Biochemist: The target is ATP synthase subunit delta from an Acidobacteriota bacterium, possibly just one domain of it: MSVATIANRYARALADVIVTKGETKEVAAELTQFVTLMDGHAQLRDVFASPVIAVERKRGVLKELLARLSLRQTSQNFLQLLLENHRLHQLDAMNQALSRELDVRSNVVEAEVTTARVIDDQEQKLLLDQLKQATGKDVRLQFKVDDAIIGGVVTRIGSKIYDGSIKNQLAQMKQRLMQN

The starting design is a 73-residue minibinder: DKLKKLLKMLYRQADEILINGGNAEDIYNYFKMAIEIFLEDLEDDGEDEEEIEEAKKILESILKIVKELAKLQ

In silico complex, binder last:
């Protein structure tokens, strides 16, 4: 059984709870906070991954962390469940699977946008609006800069590639100005 | 056995939830997640179908009881 298949199982189970309770953003942020904590303290991740450390000691460590973090009960429940099933060290995989699961439920697509230069906030907002219109979905943007591309914007959504050119952008702006 | 270990885990966490000021809904949500994952793990591990069905009956009965308790709050 792959880590990805197991992560999807935990993510679906958690998503059912947090969507129903309306806690999706809060729980997702809290799990990311815990991943960041473990990434900043490699010995901590090693403790949770170790097969030779007694589960009682791992429970004590987790309780101390939870006391300092002030997480929602739902987040605490999920972390405790991962601990008891010996999967807390895989939390990052679980969190990634959760993000994908929540995107499916909310009709959100992730778009990777590659541009020849850094684009400003106004350009990002305009592009986001155009992508929302083109896909009919809410879009989460990730920007990359690659000066090797020859003009324009290359947008990747799933397996589809949307190639915008400077010419198309200028034509679209011209059309909007004529609507004044 | 695996079922007995799960039940210990469920009751331990139920106590911890109450100590933390949680309620029956928090307990139900934890049990629902843990039971769903446990049953899927049993199917993937190739356990005997009779053992899976027996565990399912017990666990679904427990979940139903906790769900009714959550409605009273």
């Amino acid at each position: 059984m792959s880590v990805a298949t197991i992560a999807n199982r935990y993510a679906r189970a958690l998503a059912d709870v947090i969507v129903t309770k309306g806690e999706t953003k809060e729980v997702a942020a809290e799990l990311t906070q815990f991943v960041t904590l473990m990434d900043g303290h490699a010995q901590l991740r090693d403790v949770f991954a170790s097969p030779v450390i007694a589960v009682e000691r791992k429970r004590g460590v987790l309780k101390e962390l939870l006391a300092r973090l002030s997480l929602r009960q739902t987040s605490q429940n999920f972390l405790q469940l991962l601990l008891e099933n010996h999967r807390l060290h895989q939390l990052d995989a679980m969190n990634q699977a959760l993000s994908r699961e929540l995107d499916v439920r909310s009709n959100v697509v992730e778009a990777e946008v590659t541009t020849a230069r850094v684009i400003d906030d106004q350009e990002q907002k305009l592009l986001l609006d155009q992508l929302k219109q083109a896909t009919g979905k809410d879009v989460r943007l990730q920007f990359k800069v690659d000066d090797a591309i020859i003009g324009g914007v290359v947008t990747r959504i799933g397996s589809k590639i949307y190639d915008g050119s400077i010419k198309n952008q200028l034509a679209q702006m011209k059309q909007r100005l004529m609507q004044n | 056995d695996k079922l007995k270990k799960l039940l210990k885990m469920l009751y331990r966490q139920a106590d911890e939830i109450l100590i933390n000021g949680g309620n029956a809904e928090d307990i139900y949500n934890y049990f629902k997640m843990a039971i769903e994952i446990f049953l899927e793990d049993l199917e993937d591990d190739g356990e005997d179908e009779e053992e899976i069905e027996e565990a399912k009956k017990i666990l679904e009965s427990i979940l139903k009881i906790v769900k009714e308790l959550a409605k009273l709050q």

Where do they meet?

Structural biologist: On a mostly helical surface of the target. The binder's second helix lies along the target stretch from R9 to K21 and reaches N77 and L81, while its first helix meets target Q73, Q76, N77, Q80 and E84. These structures, like every gain, loss or tie in binding, are computed estimates, not measurements. Each variant is compared with the template, the best design so far.

Biochemist: What does E25→D do, in the binder's second helix?

Structural biologist: Predicted binding is essentially unchanged. Glutamate only grazes target K21, and so does the shorter aspartate, which keeps the negative charge. The template retains E25.

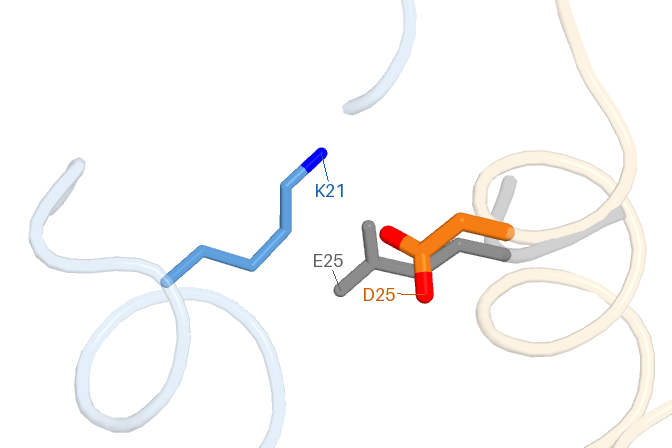
E25→D beside target K21, with the old side chain in gray, the new one in orange and target residues in blue. The close-ups each come from a single predicted structure, whose polar contacts are dashed; a bond that most other predictions lack is treated as absent in the text.

Biochemist: And M9→L, in the first helix?

Structural biologist: The calculation has no real preference, so it isn't adopted. Leucine rests against target E84 as methionine does. Elsewhere, binder Q13 loses its hydrogen bond to target N77 and binder E40 its salt bridge to target R12, apparently at little cost.

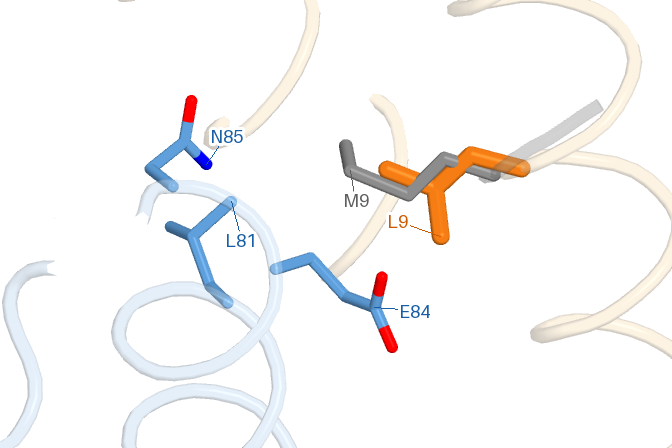
M9→L with target L81, E84 and N85.

Biochemist: What about R12→S, Q13→A and I17→L together, in that same helix?

Structural biologist: Predicted binding stays level, and the template stands. Binder R12 pairs with target E84 but also lies against the like-charged target R59; serine gives up both. Alanine loses Q13's contacts with target N77 and Q80, and leucine keeps I17's contact with target Q73 but not N77. Binder D26 also loses its salt bridge to target K21. These contacts may be dispensable, or relief from repulsion may offset their loss.

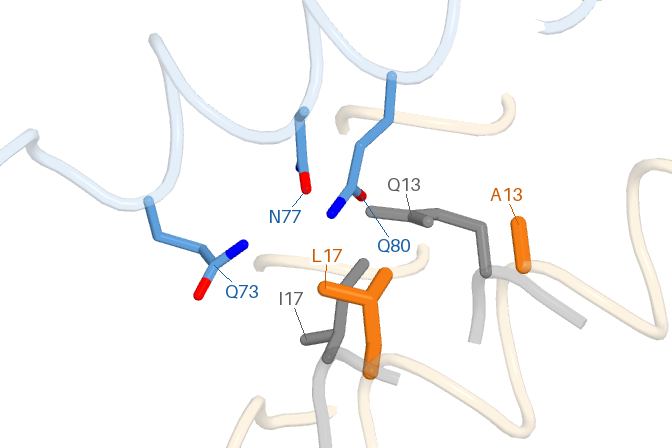
I17→L and Q13→A with target Q73, N77 and Q80.

Biochemist: How does the combination of E16→P, I37→F and E40→R fare?

Structural biologist: It is strongly disfavored by the calculation, which cannot place the binder reliably. In the template, first-helix E16 pairs with target K63. On the second helix, I37 fits against target R9, Y10 and A13, and E40 pairs with target R9 and R12. Proline could disrupt its helix, phenylalanine could crowd the fit, and arginine brings positive charge toward positive charge. No single substitution can be blamed, and none is kept.

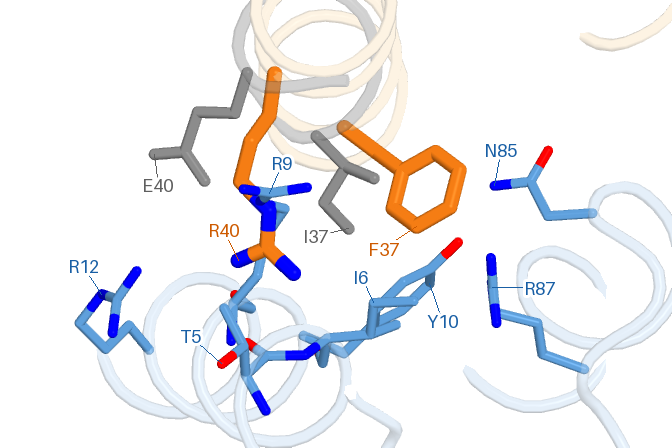
I37→F and E40→R, laid onto the template's pose, near target residues including R9, Y10 and R12.

Biochemist: What happens with E36→N, in the second helix?

Structural biologist: There is no clear shift in predicted binding, so E36 stays. Glutamate touches target A13 but sits near the negative target D16. Neutral asparagine removes that repulsion yet makes no lasting contact, and binder K32 loses its salt bridge to D16. The effects may cancel.

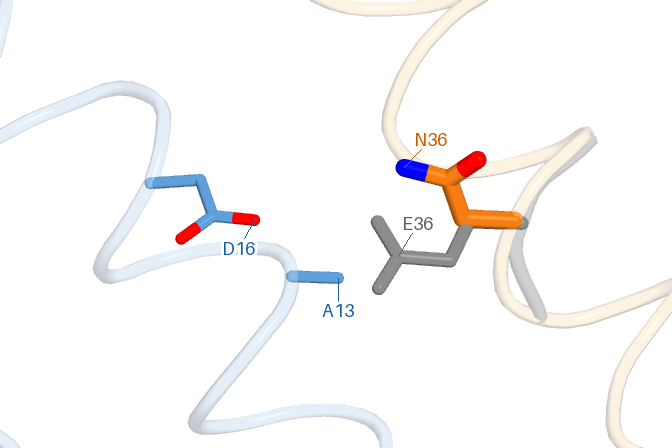
E36→N with target A13 and D16.

Biochemist: And M9→Q and Q13→M in the first helix, with N29→S in the second?

Structural biologist: Predicted binding is stronger, and this variant becomes the template. Glutamine still lies against target E84, and serine against target V17. Methionine keeps position 13's contact with target Q80 but drops the hydrogen bond to N77. A polar amide may suit the charged E84, and methionine may fit well along Q80, but the contacts offer no clear explanation and the credit belongs to the set.

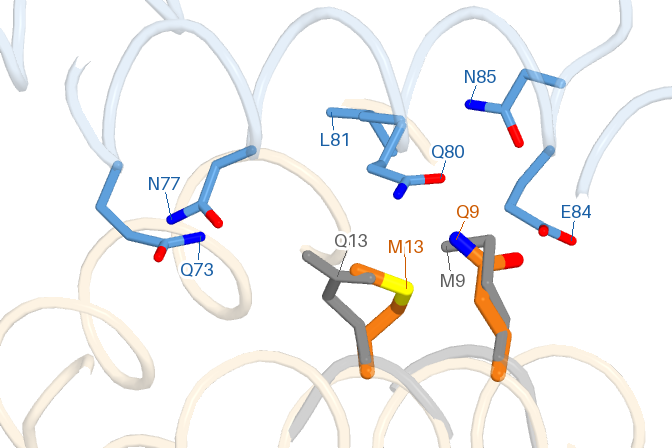
M9→Q and Q13→M near target residues including N77, Q80 and E84.

Biochemist: What does Y30→K do, in the second helix?

Structural biologist: Predicted binding is far weaker, with no trustworthy bound arrangement, so Y30 remains. Tyrosine packs against target N77 and L81. A flexible, charged lysine probably cannot replace the ring's broad surface next to a leucine.

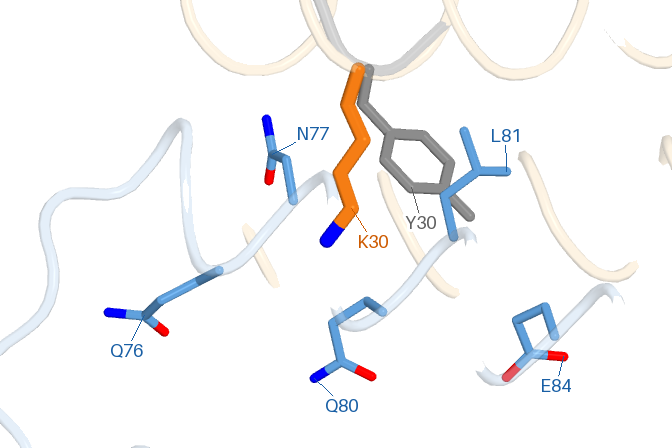
Y30→K, laid onto the template's pose, near target residues including N77, L81 and E84.

Biochemist: And K32→L, a little further along?

Structural biologist: The calculation treats it as neutral, and lysine stays. The salt bridge to target D16 gives way to a glancing contact with target V17, while binder I17 slips off target Q73. Surface salt bridges often contribute little because water competes for the charges, which may apply here.

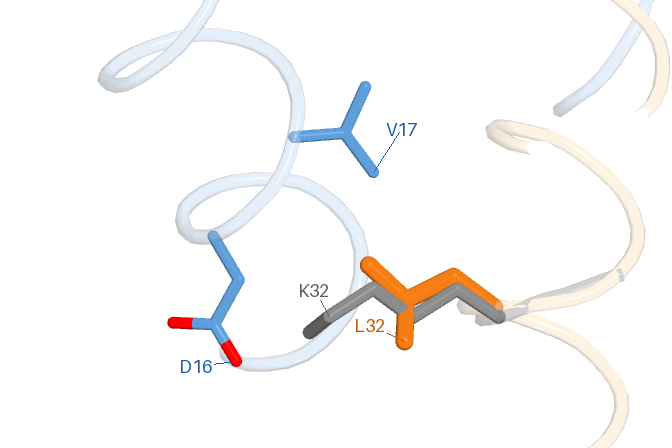
K32→L with target D16 and V17.

Biochemist: How about Y30→Q?

Structural biologist: That is heavily disfavored by the calculation and is dropped. The model no longer settles on a dependable pose to replace the one with tyrosine against target N77 and L81. Glutamine is uncharged, so lysine's charge cannot be the whole explanation at this position. Both remove the aromatic ring, which suggests that its bulk and packing matter.

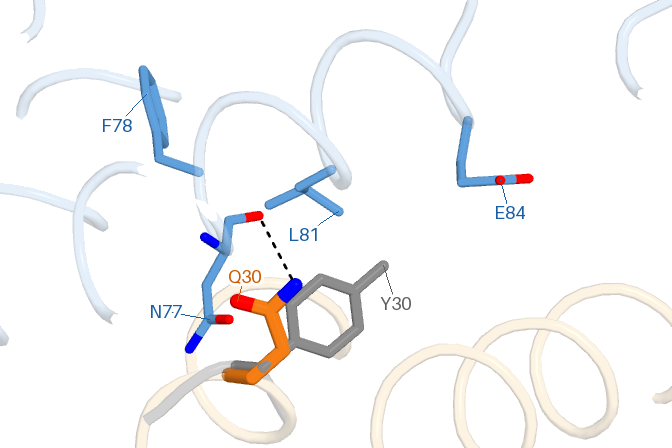
Y30→Q with target N77, F78, L81 and E84.

Biochemist: What comes of R12→Y, in the binder's first helix?

Structural biologist: Predicted binding is about the same, so the template keeps arginine. Tyrosine lies against target R59 and E84, giving up both the repulsion from the former and the salt bridge to the latter. Binder M13 gains contact with E84, while binder I17 loses target Q73. It looks like an even trade.

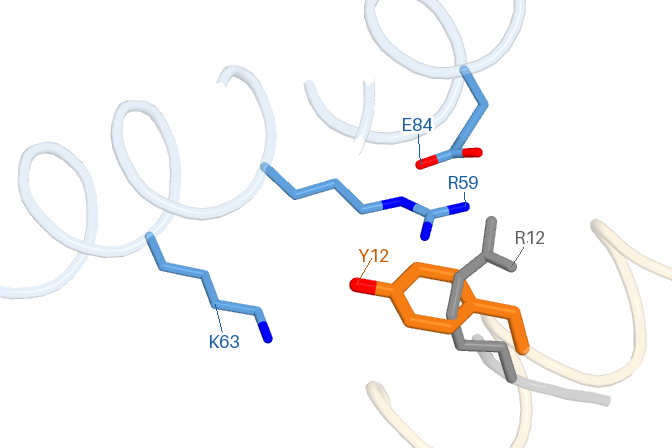
R12→Y with target R59, K63 and E84.

Biochemist: And E40→P, in the second helix?

Structural biologist: Predicted binding is weaker, and it isn't carried forward. Proline still touches target R9 but cannot form glutamate's salt bridges to target R9 and R12. Binder I37 also exchanges its contact with R9 for one with target L81. The lost charge may be responsible, or the backbone, since proline lacks the amide hydrogen a helix uses for hydrogen bonding.

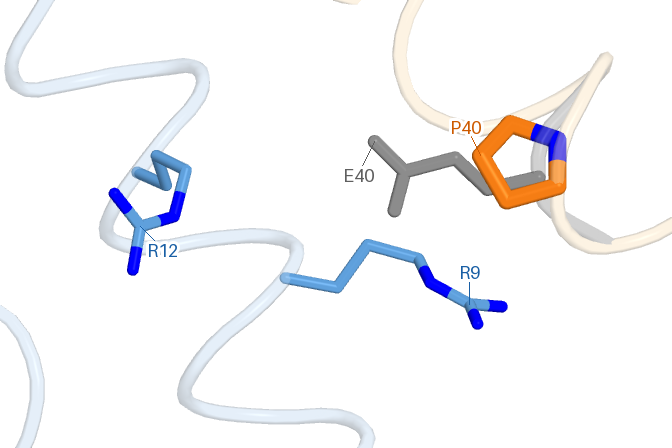
E40→P with target R9 and R12.

Biochemist: What about K8→A, in the first helix?

Structural biologist: It makes no appreciable difference to predicted binding and is left out. Neither side chain has a steady contact with the target. Binder E16 loses its salt bridge to target K63, which suggests that pairing is not essential.

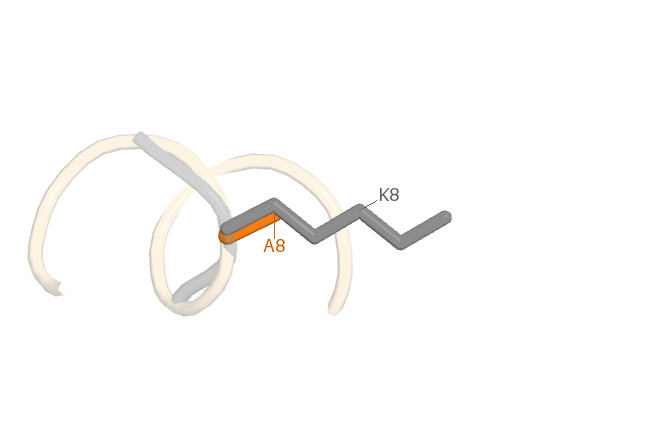
K8→A, with no target residue close enough to be drawn.

Biochemist: And L69→K, in the third helix?

Structural biologist: This substitution is favored by the calculation and joins the template. Neither leucine nor lysine makes sustained contact with the target, so the interface doesn't explain it. An indirect effect on the binder's fold or overall charge is possible, but that is conjecture.

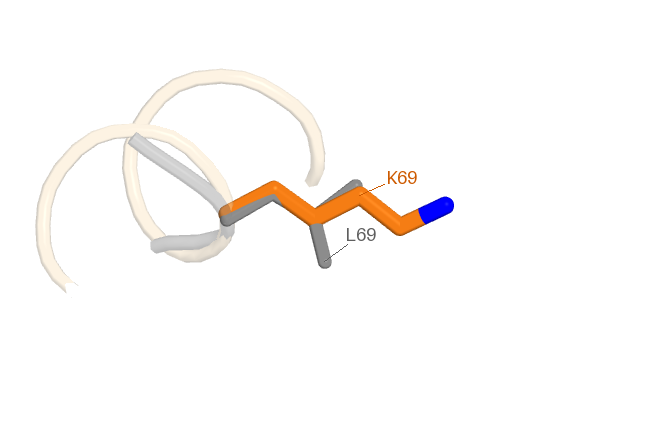
L69→K, with no target residue close enough to be drawn.

Biochemist: How do A24→W and K32→L in the second helix fare alongside E47→V in a loop?

Structural biologist: Predicted binding holds steady, and none is adopted. Positions 24 and 47 make no lasting target contact before or after, even with tryptophan's large ring. Leucine again forfeits the salt bridge to target D16, consistent with that bridge being expendable.

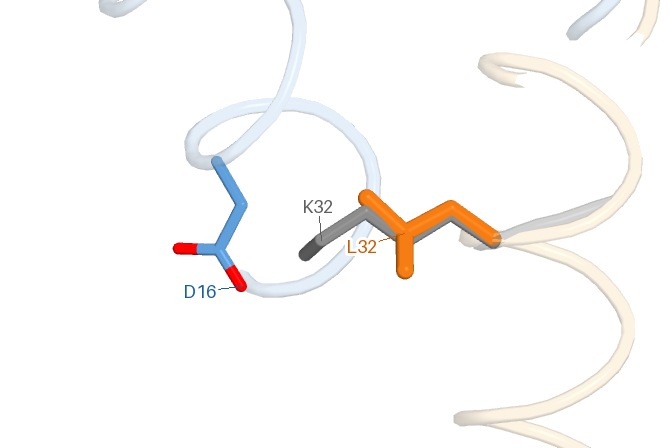
K32→L with target D16.

Biochemist: What does E50→R do, in the third helix?

Structural biologist: The calculation is indifferent, so E50 stays. The charge reverses, but neither residue engages the target, which probably explains the tolerance.

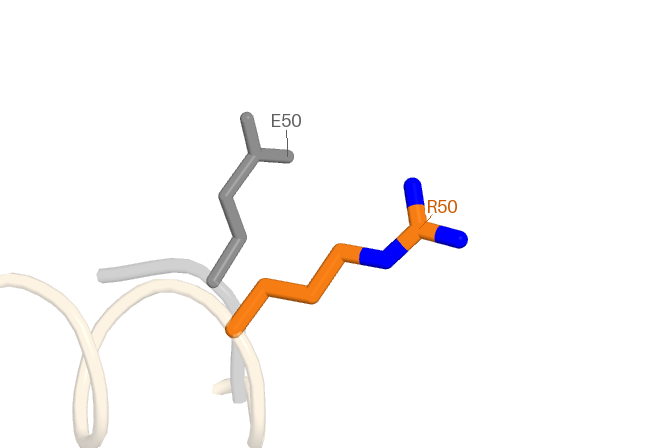
E50→R, with no target residue close enough to be drawn.

Biochemist: Which design is best overall?

Structural biologist: The one carrying M9→Q, Q13→M, N29→S and L69→K. Its predicted binding is much stronger than the starting design's, and its interface is modelled with confidence. Its sequence is: DKLKKLLKQLYRMADEILINGGNAEDIYSYFKMAIEIFLEDLEDDGEDEEEIEEAKKILESILKIVKEKAKLQ

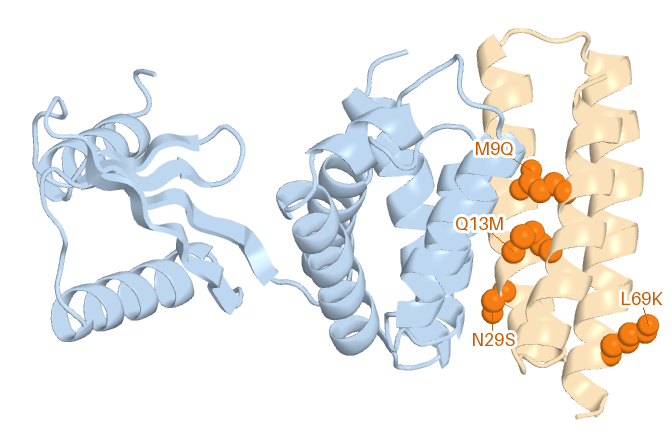
The final complex, with the target in pale blue, the binder in pale orange and side chains that differ from the start as orange spheres.

Biochemist: So what does this target want from a binder?

Structural biologist: The predictions favor a second helix with a hydrophobic middle and acidic residues on either side. The clearest preference is for binder Y30 against target N77 and L81. Binder M33 covers target A13, L14, V17, N77 and F78, and binder I37 meets target R9, Y10 and A13. Binder E40, D41 and D44 pair with target R9, E40 also with target R12, and binder D26 with target K21. The roles of M33, D26, D41 and D44 rest on modelled contacts alone, and I37 changes only in combination.

The first helix appears more forgiving, as do binder positions 25, 32 and 36. The calculation favors binder Q9 by target E84, M13 by target Q80 and S29 by target V17 as a set, plus K69 away from the interface. It argues against replacing Y30 with a flexible polar side chain, putting proline at position 40, or combining proline at 16 with phenylalanine at 37 and arginine at 40.